# Designing a minibinder against a Fibrobacter GIY-YIG protein

The site on this GIY-YIG domain-containing protein from Fibrobacter mixes aromatic side chains, exposed backbone and charged groups. A helical minibinder must cover the nonpolar surface without stranding polar atoms that give up their water. Every structure and binding outcome here comes from computation, not experiment.

Target: MNNNYYVYILTNKYKTVFYTGVTNDLYRRTLEHKMKVNDGFSEKYNADCLVYYELFFNITDAIKREERLKRWKRKWKMELIEKFNPQWKDLFEEIGDACSVAGMTV

Starting binder: NREERIRRMLRRLRSILRSMPMTTAAMIATQIVQQELGGDQDLANAVATQFNAMILEAAGLAGAAAAEEEEEEEEEQ

Here is the predicted structure of the unmutated complex.
């Protein structure tokens, strides 16, 4: 099995919160964030919309990239997302389809 | 030979990036790199890193990458 990692950005509906993280399971990690929003307690702080991700195969490089992205100006994060994902779509369903390809052909 | 493989893969990924929405291109690139290069983690990472840089370049954020690297050198004054 491959050891792959994702550096990703989540945001809320109003684009007022940006969360940058790294994970080896983007679908499950994003789902965990979405489940926290159900609490209501963290709604303002919980960014649950997956709007950007990058693939890595080396954890050290992924962590370094995550740290750099966290330091980016808000303006640069927004510009990156505007070019990558101009509709600001929640990419969660798209990555879920890719992960479950083996289950689709039943 | 190794360098040629990387160049060919990067040309392929750049063509994909230019021909469809970036989110779709990123998904396809992810699958291609995982399936074709996943047996060589270093090669896969080198290609993935370059693909990530293509997204930055396409977004017009090469200046942001430069700022990341030079930010620390100004504290001498």
């Amino acid at each position: 099995m491959n050891n792959n990692y994702y550096v990703y950005i989540l945001t809320n509906k109003y684009k007022t919160v940006f969360y940058t993280g790294v994970t080896n399971d983007l679908y499950r990690r994003t789902l965990e964030h979405k489940m926290k929003v159900n609490d209501g307690f963290s709604e303002k702080y919980n960014a649950d919309c997956l709007v950007y991700y990058e693939l890595f195969f080396n954890i050290t490089d992924a962590i370094k990239r995550e740290e750099r992205l966290k330091r980016w100006k808000r303006k640069w994060k927004m510009e990156l997302i505007e070019k990558f994902n101009p509709q600001w779509k929640d990419l969660f369903e798209e990555i879920g389809d890719a992960c479950s390809v083996a289950g689709m052909t039943v | 030979n190794r360098e040629e493989r990387i160049r060919r893969m990067l040309r392929r990924l750049r063509s994909i990036l230019r021909s469809m929405p970036m989110t779709t291109a990123a998904m396809i690139a992810t699958q291609i790199v995982q399936q074709e290069l996943g047996g060589d983690q270093d090669l896969a990472n080198a290609v993935a890193t370059q693909f990530n840089a293509m997204i930055l370049e396409a977004a017009g954020l090469a200046g942001a990458a430069a700022a990341e690297e030079e930010e620390e050198e100004e504290e001498e004054q």

Each trial modifies the incumbent, the best design so far. Substituted residues always belong to the binder, and the partners they touch to the target.

## Trial 1: Thr23→Ala, Ala26→Arg, Met27→Leu, Gln41→His

In helix 2, Thr23 touches Phe84, Asn85 and Leu91, Ala26 touches Tyr53 and Phe84, and Met27 meets Glu94. In helix 3, Gln41 hydrogen-bonds to the backbone of Asn3 and Phe57.

The predicted effect on binding is unfavorable. Ala23 and Arg26 gain backbone hydrogen bonds and Leu27 keeps Glu94, but His41 only grazes the target. Losing the glutamine's bonds may outweigh the gains.

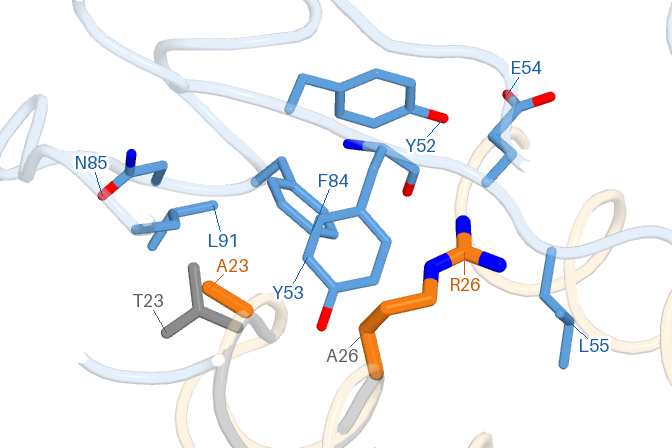
Thr23→Ala and Ala26→Arg near Tyr53 and Phe84, with old side chains gray, new ones orange and target residues blue. Only one of the repeated predictions is pictured each time, with dashes for its possible hydrogen bonds; the discussion ignores those that don't recur across predictions.

## Trial 2: Gln34→Ile

Gln34, in helix 2, hydrogen-bonds to Tyr6 and rests against Phe57.

There is reason to expect stronger binding, and this becomes the incumbent. Ile34 lies against Leu55 and Phe57, and the binder's Val33 also reaches Leu55. Nonpolar packing here is apparently worth more than the hydrogen bond.

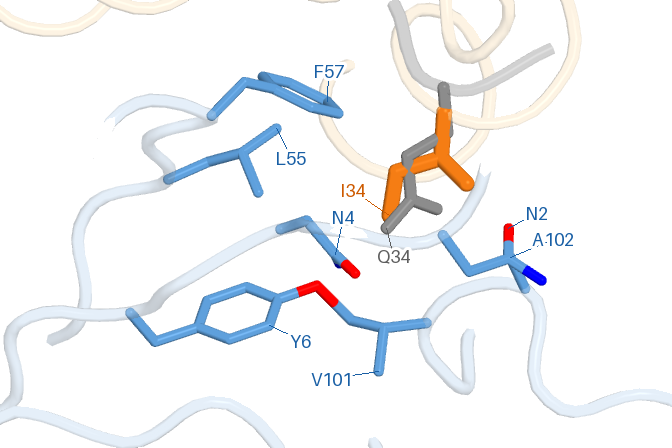
Gln34→Ile beside Tyr6, Leu55 and Phe57.

## Trial 3: Asn45→Asp, Ile55→Lys, Ala65→Asn

In helix 3, Asn45 hydrogen-bonds to Asp61 and the backbone of Phe57 and Asn58, while Ile55 touches Phe84. Ala65, in helix 4, has no steady partner.

With these applied, contact should weaken greatly. Asp45 loses those bonds and puts negative charge beside Asp61, a likely penalty. Lys55 bonds to the Tyr53 backbone but brings charge against Phe84; Asn65 merely brushes Arg65.

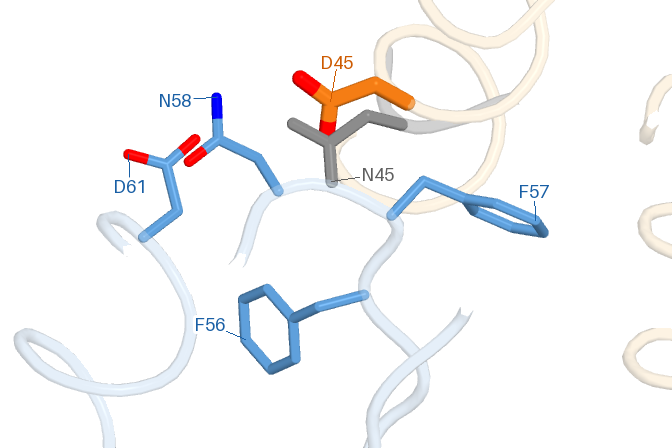
Asn45→Asp beside Phe57, Asn58 and Asp61.

## Trial 4: Thr23→Ala, Leu56→Ile, Ala65→Leu

Thr23 sits against Phe84, Asn85 and Leu91, Leu56 of helix 3 touches Trp72, and Ala65 is free.

The computed effect is favorable, and all three are carried forward. Ala23 forms a backbone-to-backbone hydrogen bond with Phe84, Ile56 adds Leu80, and Leu65 grazes Arg65. A closer fit is plausible, though no single substitution can claim it.

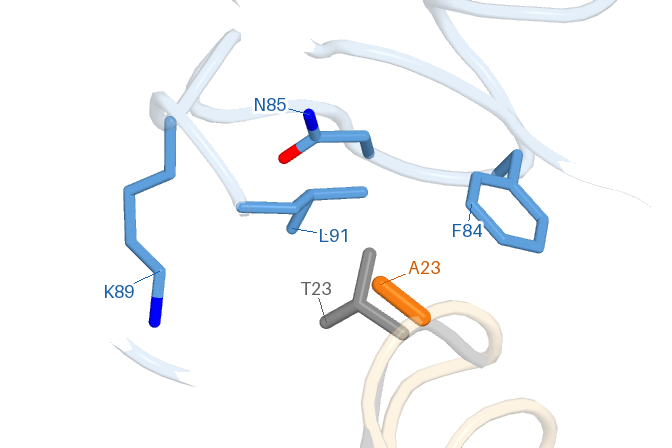
Thr23→Ala near Phe84, Asn85 and Leu91.

## Trial 5: Leu61→Tyr

Leu61, in helix 4, nestles among Trp72, Trp76, Glu79 and Leu80.

We should expect weaker binding. Tyr61 hydrogen-bonds to Glu79 but leaves the other partners, and the binder's Ile56 and Ala64 lose tryptophan contacts. The ring probably fits poorly where leucine sat.

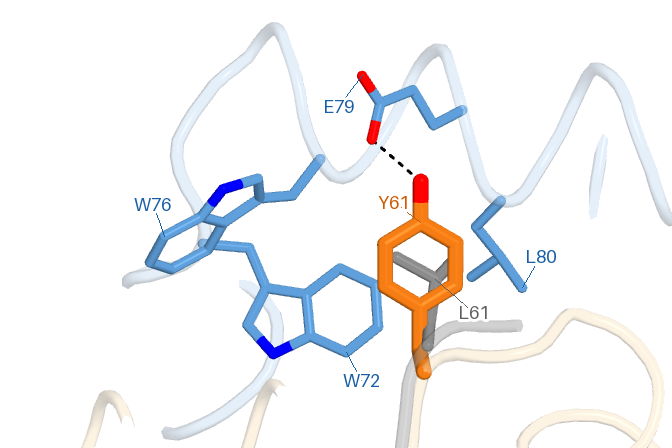
Leu61→Tyr among Trp72, Trp76, Glu79 and Leu80.

## Trial 6: Ile34→Leu, Ala44→Ser, Ala64→Gly, Ala67→Phe

Ile34 touches Leu55 and Phe57, and Ala44 touches Phe57. In helix 4, Ala64 meets Trp72 and Trp76, and Ala67 meets Trp76.

Once these are made, the interface should weaken. Leu34 trades Leu55 for Asn4 and Ser44 keeps Phe57, while Gly64 and Phe67 find no steady partner. Uncovering the tryptophans may be the cost, and glycine also tends to loosen helices.

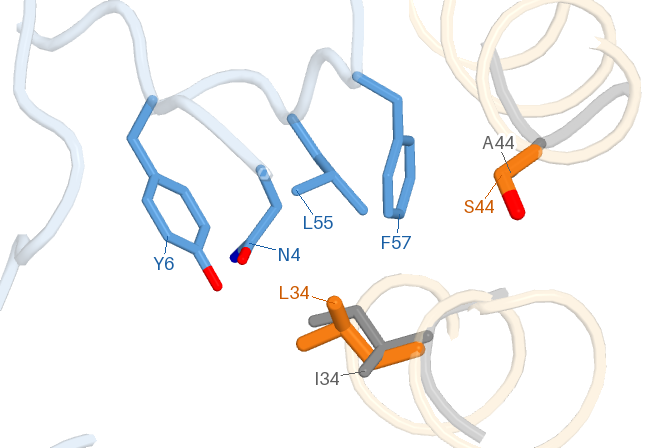
Ile34→Leu and Ala44→Ser near Asn4, Leu55 and Phe57.

## Trial 7: Gln35→Glu

Gln35, in helix 2, has no steady contact.

The predicted effect is essentially null, so the incumbent stays. Glu35 only skims Val101, presumably leaving its charge in water.

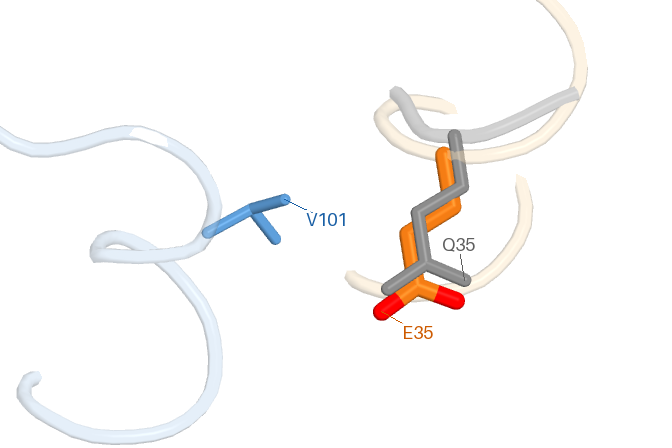
Gln35→Glu near Val101.

## Trial 8: Ala23→Asn, Ala44→Met, Ala64→Gly, Leu65→Met

Ala23 bonds to the Phe84 backbone, Ala44 touches Phe57, Ala64 meets both tryptophans, and Leu65 grazes Arg65.

There is reason to expect much weaker binding. Asn23 and Met44 keep those partners, and Met65 reaches the tryptophans that Gly64 abandons. However, helix 2 loses packing on Tyr6 and Leu55, suggesting that the binder sits differently.

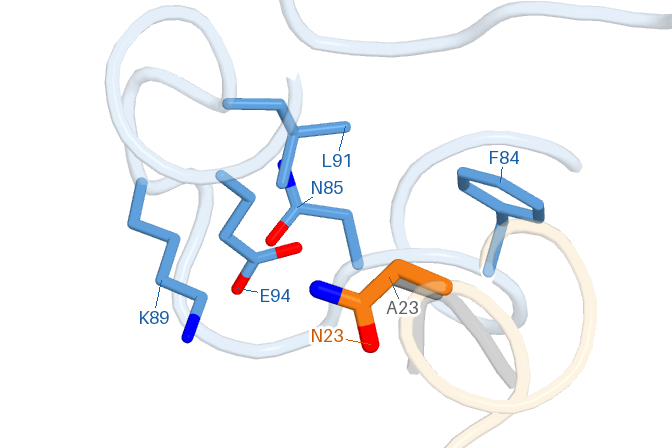
Ala23→Asn near Phe84 and Leu91.

## Trial 9: Met22→Arg, Ala44→Met, Glu71→Arg, Glu72→Asp

Met22, in helix 2, covers Lys83 and Phe84, and Ala44 touches Phe57. In helix 4, Glu71 brushes Arg71 and Glu72 forms a salt bridge with Arg68.

With these applied, contact should weaken sharply. Arg22 loses Lys83, and the binder's new Arg71 faces the target's Arg71, though Asp72 keeps its bridge. Repulsion may contribute. Met44 adds Asn2, and helix 2 again loses packing on Tyr6 and Leu55, hinting that bulk at 44 displaces it.

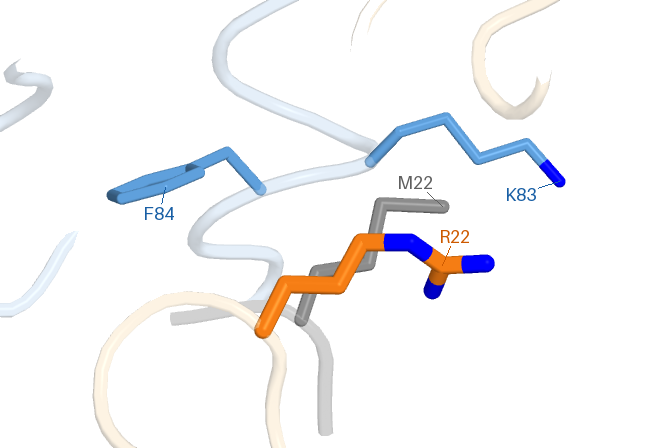
Met22→Arg beside Lys83 and Phe84.

## Trial 10: Ala59→Phe, Glu68→Asp, Glu75→Gln

Ala59, in helix 3, touches Lys83. In helix 4, Glu68 pairs with Arg65, hydrogen-bonds to Trp72 and lies against Arg68, while Glu75 pairs with Arg71.

The computed effect is strongly unfavorable. Phe59 stays on Lys83, but Asp68 and Gln75 disengage, and the binder's Ile56 loses Trp72 and Leu80. Aspartate may be too short to do the work of Glu68.

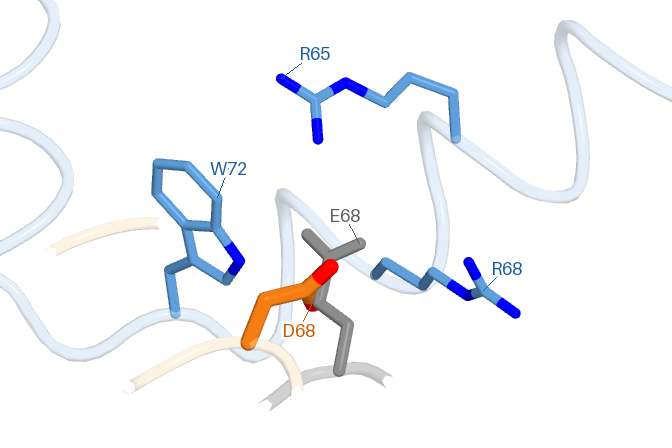
Glu68→Asp near Arg65, Arg68 and Trp72.

## Trial 11: Ala44→Ser, Asn52→Leu, Leu61→Asn, Glu68→Ala

Ala44 touches Phe57, and Asn52 of helix 3 meets Glu54 and hydrogen-bonds to the Leu55 backbone. Leu61 and Glu68 flank Trp72.

Binding is expected to be far weaker. The variant cannot be placed reliably on the target, so its contacts are unknown. Removing a backbone bond, a nonpolar anchor and a salt bridge together is probably too much.

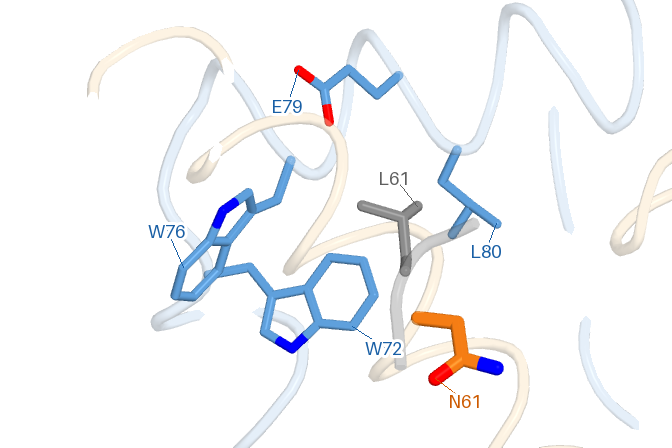
Leu61→Asn, laid onto the incumbent's pose, near Trp72, Trp76 and Leu80.

## Trial 12: Ala26→Gln

Ala26 rests against Phe84.

When it becomes glutamine, binding should persist about unchanged, and the incumbent stays. Gln26 adds packing and a backbone hydrogen bond with Tyr53, perhaps only repaying the cost of shedding water.

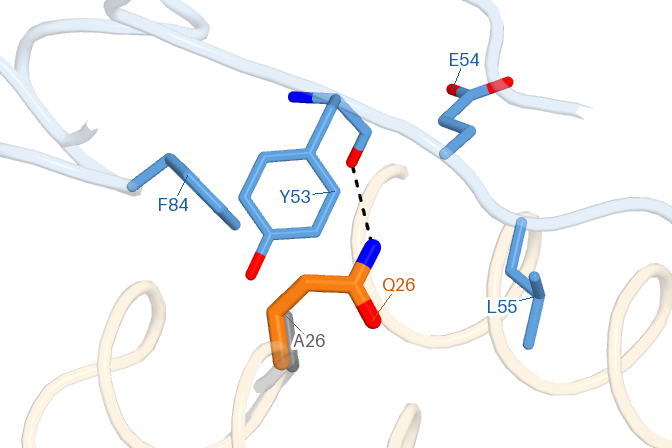
Ala26→Gln beside Tyr53 and Phe84.

## Trial 13: Ser15→Arg, Ala26→Gln, Met27→Leu, Gln31→Met

Ser15, in helix 1, has no target partner. Ala26 touches Phe84, Met27 touches Glu94, and Gln31 grazes Ala98.

The predicted effect is favorable, and all four enter the incumbent. Arg15 stays clear, Gln26 and Leu27 hydrogen-bond to Tyr53, and Leu27 adds Ala98. Met31 reaches Met104, as do the binder's Ile34 and Gln35, though Ile34 loses Leu55. Since Gln26 alone changed little, the added nonpolar coverage is the likelier explanation.

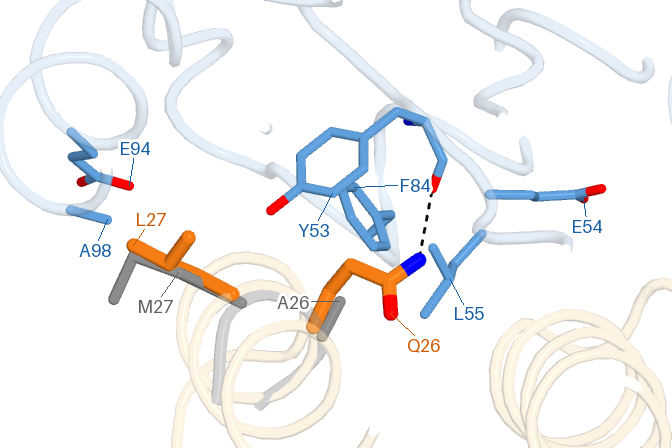
Met27→Leu and Ala26→Gln near Tyr53, Phe84, Glu94 and Ala98.

## Trial 14: Gln35→Val, Asn45→His, Ala59→Val

Gln35 now touches Met104, Asn45 bonds to Asp61 and the adjoining loop backbone, and Ala59 meets Lys83.

There is reason to expect weaker binding. Val35 largely withdraws, and Val59 adds Leu80. His45 keeps the Asp61 bond but loses the backbone bonds, and packing around Phe57 thins, which may explain the decline.

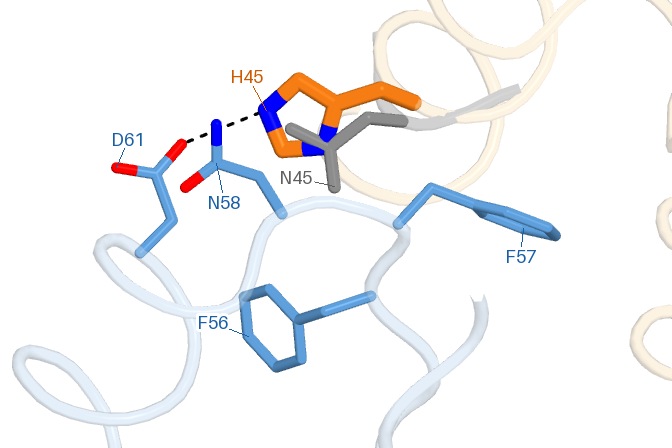
Asn45→His beside Phe57, Asn58 and Asp61.

## Trial 15: Met31→Arg, Asn45→Trp, Glu68→Trp, Glu72→Asp

Met31 covers Met104, Asn45 holds the Phe57 loop and Asp61, and Glu68 and Glu72 pair with Arg65 and Arg68 respectively.

With these applied, contact should weaken greatly. Arg31 leaves Met104, Trp45 keeps Asp61 but loses the backbone bonds, and Asp72 switches to Arg71. Trp68 lies against Arg71 and both tryptophans, but the added bulk apparently cannot replace what is lost.

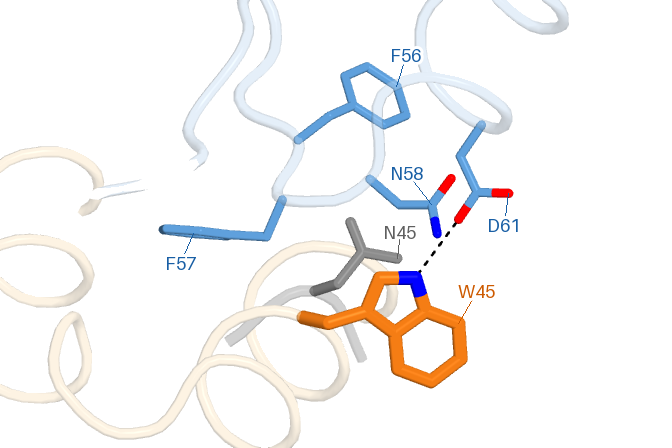
Asn45→Trp beside Phe57, Asn58 and Asp61.

## Trial 16: Glu75→Ile

Glu75 forms a salt bridge with Arg71.

The computed effect is about null, so the incumbent stays. Ile75 makes no steady contact, suggesting that this peripheral bridge is worth little.

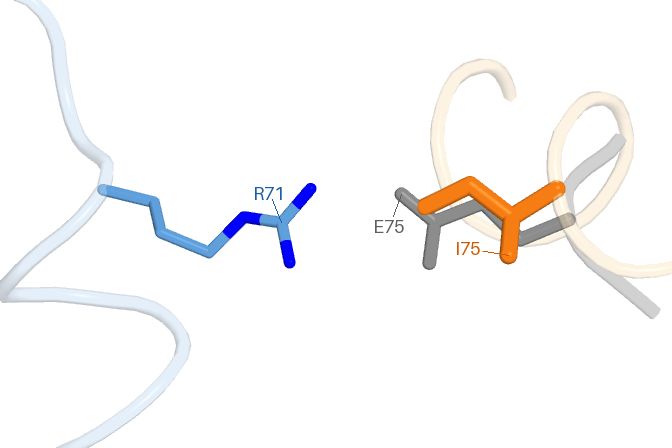
Glu75→Ile near Arg71.

## What this target wants from a binder

The best design comes from trial 13 and retains the substitutions of trials 2 and 4. Its interface is modelled confidently, and it is predicted to bind far better than the start.

Final binder: NREERIRRMLRRLRRILRSMPMATAQLIATMIVIQELGGDQDLANAVATQFNAMIIEAAGLAGALAAEEEEEEEEEQ

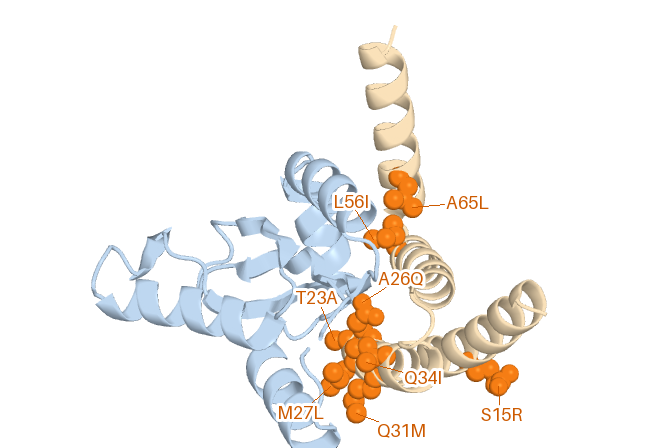
The final complex, with the target pale blue, the binder pale orange and side chains that differ from the start as orange spheres.

The predictions favor well-fitted nonpolar side chains. In the binder, Ile34 covers the target's Phe57 and, with Met31, its Met104. The binder's Ile56, Leu61 and Ala64 cover the target patch formed by Trp72, Trp76 and Leu80, while its Met22, Ala23 and Ile55 surround the target's Phe84. Only the preferences at 34 and 61 rest on single substitutions; the others are inferred from contacts and combined changes.

Among polar binder residues, the predictions favor amides at 41, 45 and 52 to meet exposed target backbone, and glutamate at 68 to reach the target's Arg65 and Trp72. Binder positions 26, 35 and 75 tolerate the single changes tried.

The models argue against like charges facing the target's Asp61 or Arg71, glycine at binder position 64, methionine at 44, and trading the packing of Leu61 for a hydrogen bond.